The starting design was a 113-residue nanobody set against a bacterial transcription regulator containing a PadR N-terminal domain.

Target: MKLLSRQEEMLLIAVWRLQHDAYGVKIRELLKELTGKEWAFGAIFTMLDRLVQKELLTSYLTDPTPERGGRSKRIYQLRKDGKQALIEIQQVQKSLWDGLEGLSLEKN

Starting nanobody: EVQLVESGGGVVQPGGSLRLSCVASRINFRASDFAWYRQTPGNQRDWLATILDDGSTDYADSVKGRFTVSRDNAKNTVYLQMNSLRPEDTALYYCRDESGLYWGQGTLVTVSS

Folding the sequences together gives this model.
Amino acid sequence: MKLLSRQEEMLLIAVWRLQHDAYGVKIRELLKELTGKEWAFGAIFTMLDRLVQKELLTSYLTDPTPERGGRSKRIYQLRKDGKQALIEIQQVQKSLWDGLEGLSLEKN
Amino acid sequence: EVQLVESGGGVVQPGGSLRLSCVASRINFRASDFAWYRQTPGNQRDWLATILDDGSTDYADSVKGRFTVSRDNAKNTVYLQMNSLRPEDTALYYCRDESGLYWGQGTLVTVSS
């Protein structure tokens, strides 16, 4: 099993889902929507740095556009190893969750 | 080459205030996001505050309500206003261009009696 935290896994998923829009603000917004929790930018950027250092992500800086003020954004993308890590984690999670059918909070 | 220069550090008593400055050169300042970090010897750099290119801010819980990050796009400068300083705020303070991934050299803040 890859040595990824649950938060790092969620970050890789968010980057994949956002495609060419995976920059800090959008990543934070998506993670809040998916988890119901506010994520600090420091936590997000620190984990993004680690994932790039681990060669699971890459990033590039966009050129400013002339539309409404021209903004540069750092876009993150999954590298091959990042995609492979998610696939392997998903396979393990399927195995762990297999057989939990009928899990219920219902009393007798 | 891109250069970030922090200044405004010094020695201050507990409860005091300091204002740090980070002057950036040779970057597209208006399009960049910036953050402040601090580091004590032997430890990792701790994130403190972020200011985005649109002026939006976020803070670590440890400094929320005491520190304020701001920017002046005309001067290519990011500020950190530090109020109600405590001995545990003693550290080397860095600014970082989060868009270009550049670090400054740091400015030392010492909070002691």

All structures and binding effects described here were computed, not measured. Numbering runs sequentially along each chain, and all mutations are the binder's.

The binder's CDR2 residues Thr50, Leu52 and Asp58 gathered around target Phe41, on a helix, while framework Trp47 lay against target Ala40 and Gly42. Binder Ala31 (CDR1) and Asp53 (CDR2) met target loop residue Arg71, with Asp53 forming salt bridges to it and Lys73. In CDR3, Arg96 paired with target Asp49, and Ser99 and Leu101 engaged target Arg74, on a strand.

In the first trial, T50Y+D54L made for a far worse predicted binder. Thr50 had rested on target Phe41, and Asp54 had grazed target Arg71. The variant had no reliable pose; tyrosine may have crowded Phe41, although the mutations were not separated.

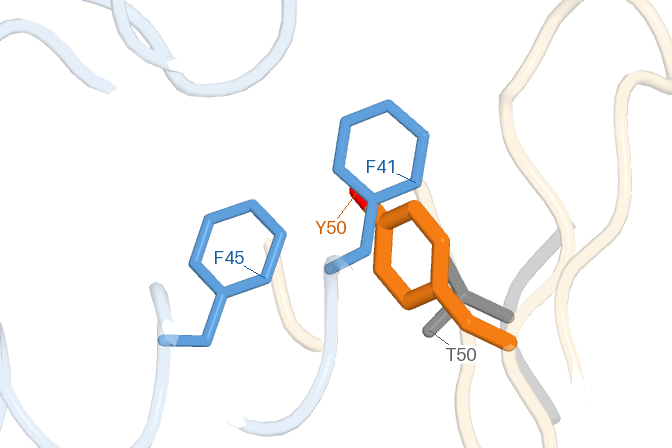
T50Y beside target Phe41 and Phe45, with the old side chain gray, the new one orange and target residues blue. Dashes in these pictures mark polar contacts in a single prediction; the description keeps to bonds found in a majority of the models.

For A31G+S99Y, the prediction was a large loss of binding. Ala31 had leaned on target Arg71, and the Ser99 backbone had hydrogen-bonded to target Arg74. No dependable pose emerged to distinguish their effects.

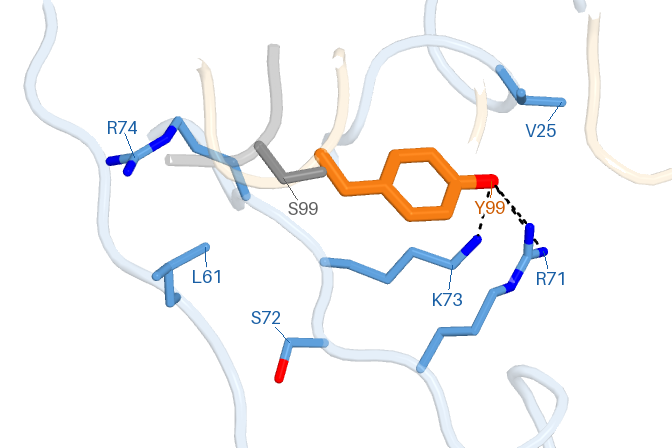
S99Y near target Arg71, Ser72, Lys73 and Arg74.

D53Y+S99Y, compared with the running best, was predicted to reduce affinity sharply. Tyrosine removed the charge behind Asp53's salt bridges to target Arg71 and Lys73, and placement was again uncertain. The recurrence of S99Y suggested, without proving, that a ring fitted poorly beside target Arg74.

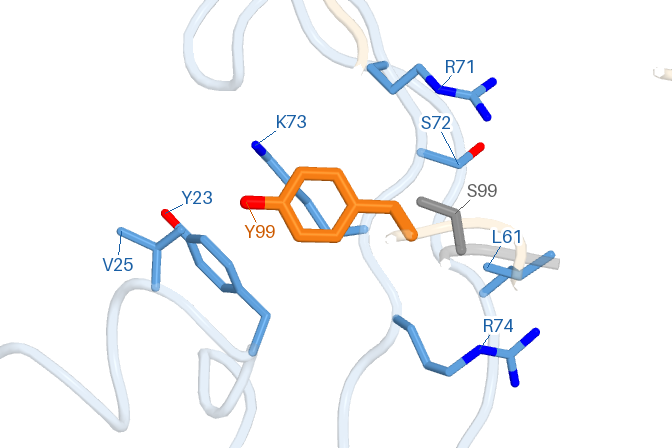
S99Y with target Val25, Leu61, Lys73 and Arg74.

D33I+S99D gave a far better predicted binder and became the running best. In CDR1, Asp33 had lacked a steady partner, whereas Ile33 brushed target Val25. Asp99 kept serine's backbone bond to target Arg74, added a hydrogen bond to that residue's backbone and packed against target Lys73. Although Asp53 lost its bridge to Lys73, the pair plausibly suited a hydrophobic patch and a basic segment, respectively.

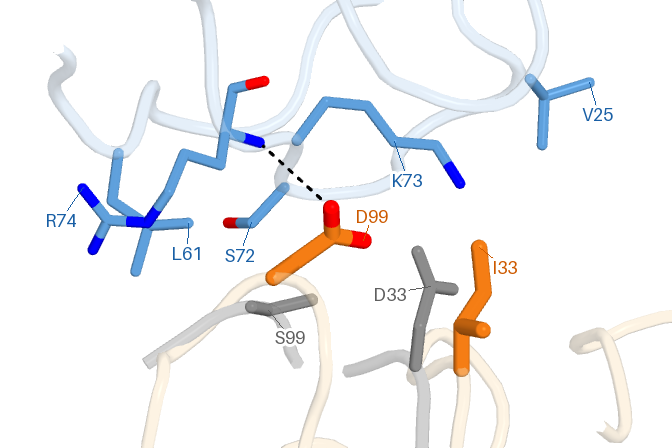
S99D and D33I with target Val25, Lys73 and Arg74.

The next trial examined T50G+G100S, and the predicted effect was weaker binding. Gly50 scarcely reached target Phe41, and binder Trp47 lost target Ala40. In CDR3, Ser100 skimmed target Leu61 as well as the Arg74 that glycine had grazed. New hydrogen bonds from binder Asn28 to the backbone of target Gly69 and Gly70 apparently did not offset the thinner packing.

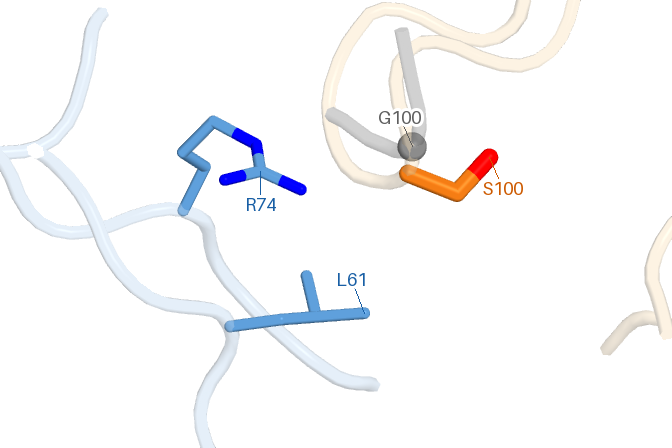
G100S beside target Leu61 and Arg74.

Relative to the running best, L52F+R96I was expected to lower affinity greatly. Leu52 had packed against target Phe41, and Arg96 had paired with target Asp49. No convincing pose was found; added bulk, the missing charge or both could have been responsible.

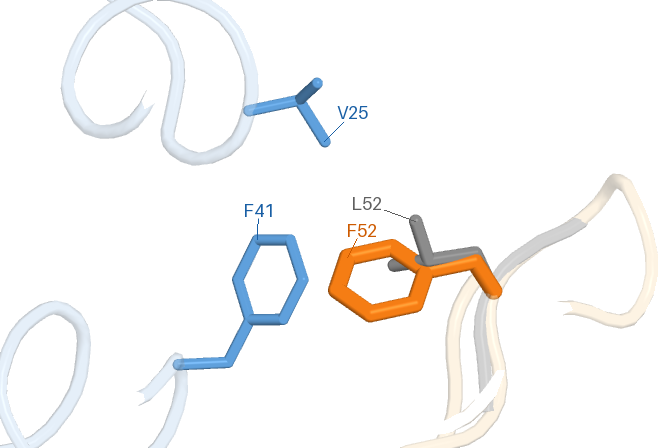
L52F, laid onto the earlier design's pose, near target Val25 and Phe41.

D58G+E98D produced a much poorer predicted binder, with no settled pose. Asp58 had hydrogen-bonded to the backbone of target Phe41, and CDR3 Glu98 had lain against target Phe45. Shortening both side chains may have withdrawn support from this helix.

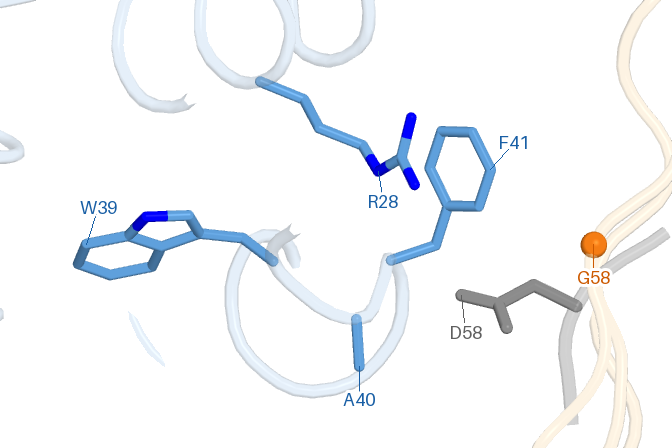
D58G near target Trp39, Ala40 and Phe41.

With D99N+L101N, the computed result was a steep fall in binding. Asp99 had engaged target Lys73 and Arg74, and Leu101 had packed against Arg74. The amides removed a charge and a hydrophobic surface, but the pose was too uncertain to show which mattered.

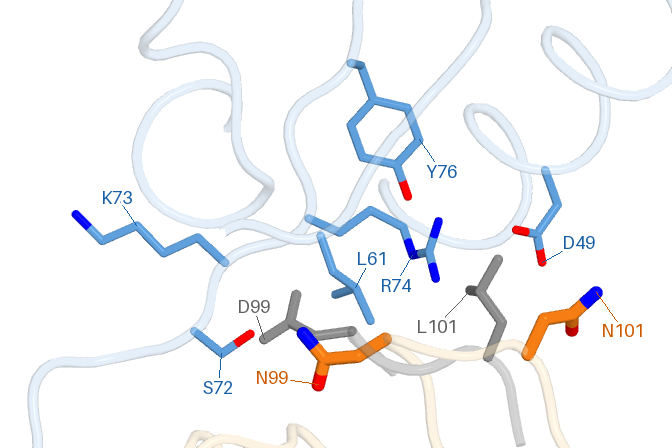
D99N and L101N with target Lys73, Arg74 and Tyr76.

A31G+D58Q was predicted to enhance affinity and was carried forward. Gly31 gave up most of alanine's contact with target Arg71, while binder Asn28 gained a hydrogen bond to the target Gly70 backbone. Gln58 retained aspartate's contacts with target Phe41, and also bonded to the Trp39 backbone and packed against Ala40. Its longer reach offered a likely, though not isolated, explanation.

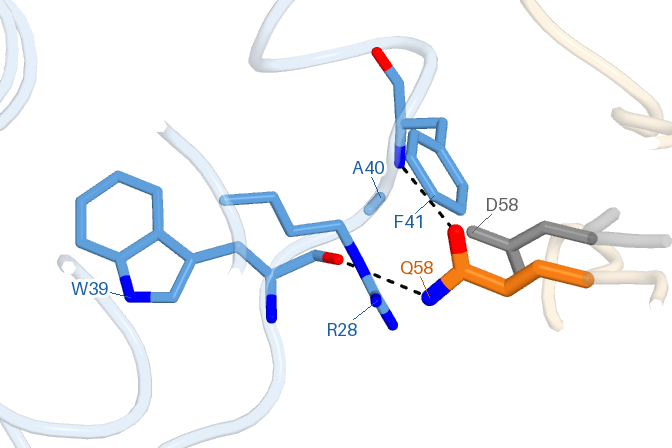
D58Q with target Trp39, Ala40 and Phe41.

G31A+D99N made for a worse predicted binder. Ala31 restored packing on target Arg71. Asn99 kept the bond from its own backbone to target Arg74, but exchanged the bond to Arg74's backbone for one to Ser72's and no longer packed against Lys73 or Arg74. Aspartate may have suited this basic segment better, though the alanine could also have contributed.

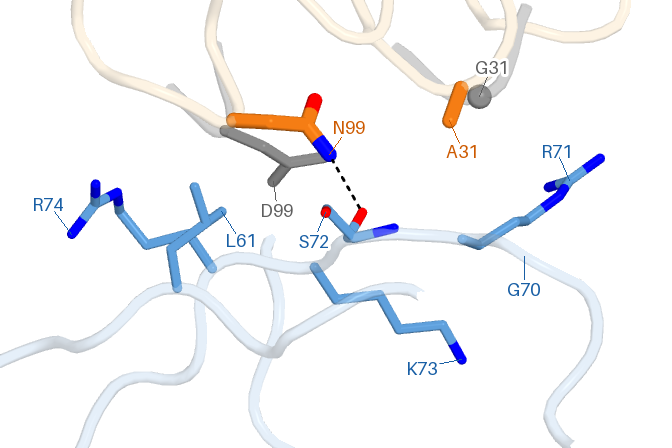
D99N and G31A with target Arg71, Ser72, Lys73 and Arg74.

For L52V+G100Y, the prediction was stronger binding, and both mutations joined the running best. Val52 still rested on target Phe41, and Tyr100 packed against target Leu61, where glycine had only grazed Arg74. Binder Ile33 now settled against target Val25 and Phe45, and the Gly31 backbone bonded to target Lys73, suggesting a closer overall fit.

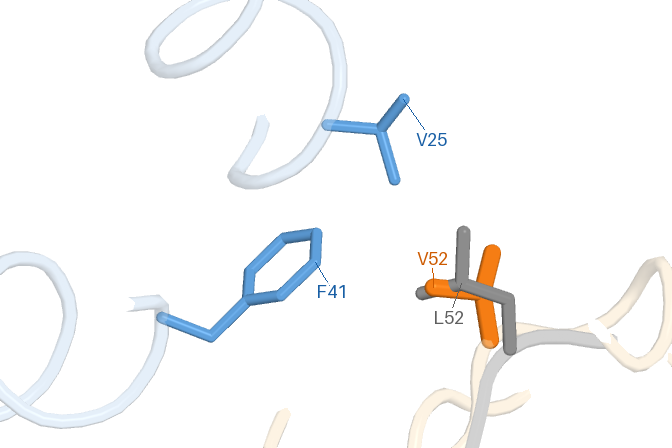
L52V beside target Val25 and Phe41.

G31R+R96Y, compared with the running best, was predicted to reduce affinity greatly. Arg31 kept the backbone bond to target Lys73 but pressed a positive charge against target Arg71. Tyr96 hardly reached target Asp49, and the salt bridge was gone. Both changes plausibly worsened the match of charges.

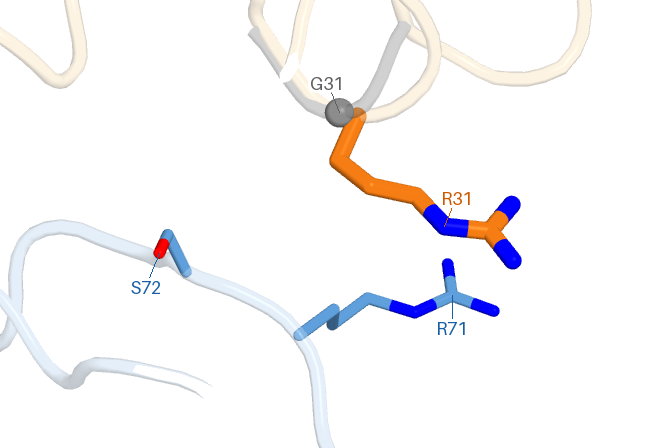
G31R near target Arg71 and Ser72.

Q58D+D99I yielded a far worse predicted binder. Asp58 lost glutamine's bond to target Trp39 and its packing on Phe41, while Ile99 bonded to target Arg74 only through its own backbone. Binder Ile33 left target Val25, and target Lys73 lost its links to binder Gly31 and Asp53, the latter having re-formed earlier. The loosening thus seemed to spread beyond the mutated sites.

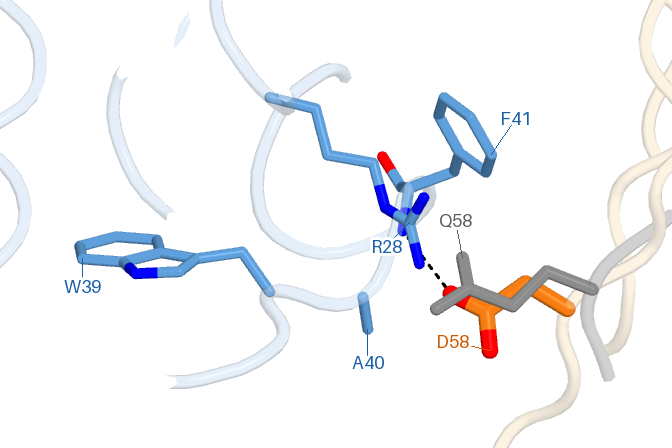
Q58D with target Trp39, Ala40 and Phe41.

The following trial examined G31V+T50N, for which much weaker binding was predicted. Gly31 had bonded to target Lys73, and Thr50 had packed on target Phe41. No trustworthy pose resulted; valine may have crowded the target loop, or asparagine may have been a poor partner for the ring.

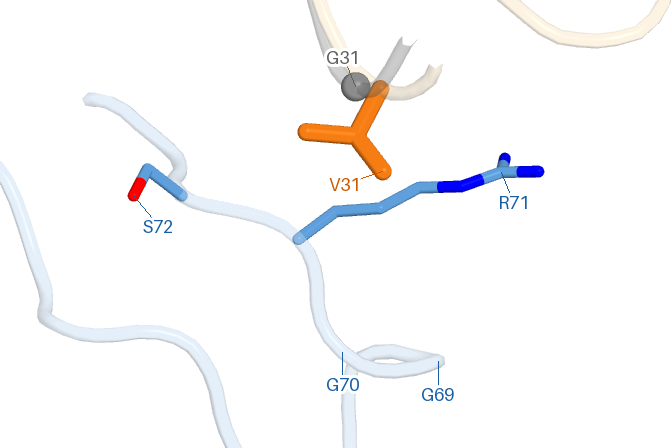
G31V, laid onto the earlier design's pose, near target Gly70, Arg71 and Ser72.

R30H+Y100R was expected to leave affinity about the same, and the running best stood. In CDR1, His30 removed a like charge near target Arg71 but found no steady partner. Arg100 packed on target Leu61 as tyrosine had, suggesting that a ring was not essential. Binder Trp47 gained contact with target Phe41, and Val52 with target Val25, without evident benefit.

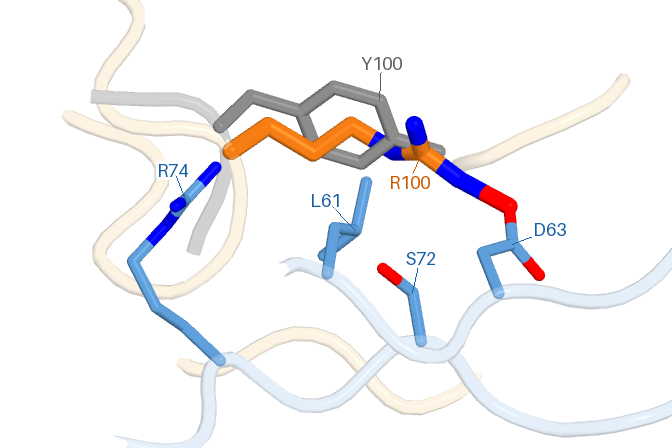
Y100R with target Leu61, Asp63 and Arg74.

T50K+Q58I made for a much worse predicted binder, without a credible pose. Lysine put a long, charged chain where threonine had met target Phe41, and isoleucine could not supply glutamine's hydrogen bonds to the target Trp39 and Phe41 backbone. Either might explain the loss.

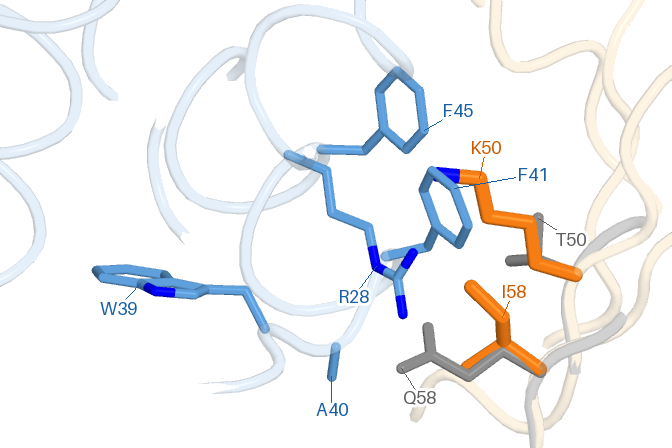
Q58I and T50K, laid onto the earlier design's pose, with target Trp39, Phe41 and Phe45.

The overall best design carried A31G+D33I+L52V+D58Q+S99D+G100Y. Its interface was modelled with confidence, and it was predicted to bind far better than the start.

Final nanobody: EVQLVESGGGVVQPGGSLRLSCVASRINFRGSIFAWYRQTPGNQRDWLATIVDDGSTQYADSVKGRFTVSRDNAKNTVYLQMNSLRPEDTALYYCRDEDYLYWGQGTLVTVSS

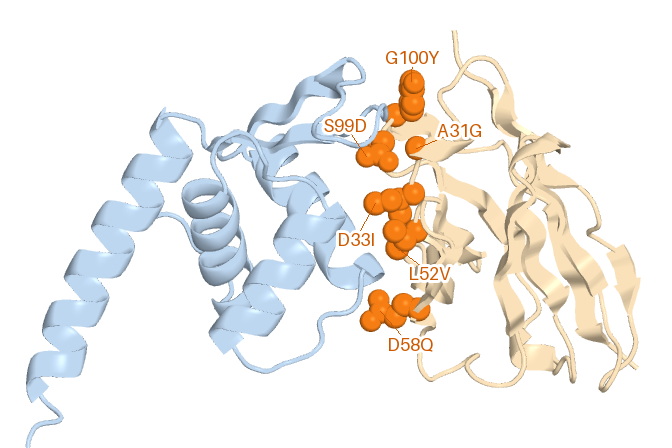
The whole final complex, with the target pale blue, the binder pale orange and side chains differing from the start as orange spheres.

Although mutations were only tested in pairs, the predictions favored compact side chains on the target's hydrophobic patch: binder Thr50 and Val52 on Phe41, and Ile33 on Val25 and Phe45, flanked by Trp47 and Glu98. Binder position 58 appeared to need glutamine's reach to the target Trp39 and Phe41 backbone. The target's basic Arg71–Arg74 segment favored binder Asp53 and Asp99, with glycine at 31 and leucine at 101. Target Asp49 favored binder Arg96, and target Leu61 accepted a large side chain at 100, either tyrosine or arginine. The changes to avoid, judging by the poorer predicted designs, were replacing Thr50, enlarging 31 or 52, placing tyrosine at 99, and removing the charges at 53, 96 or 99.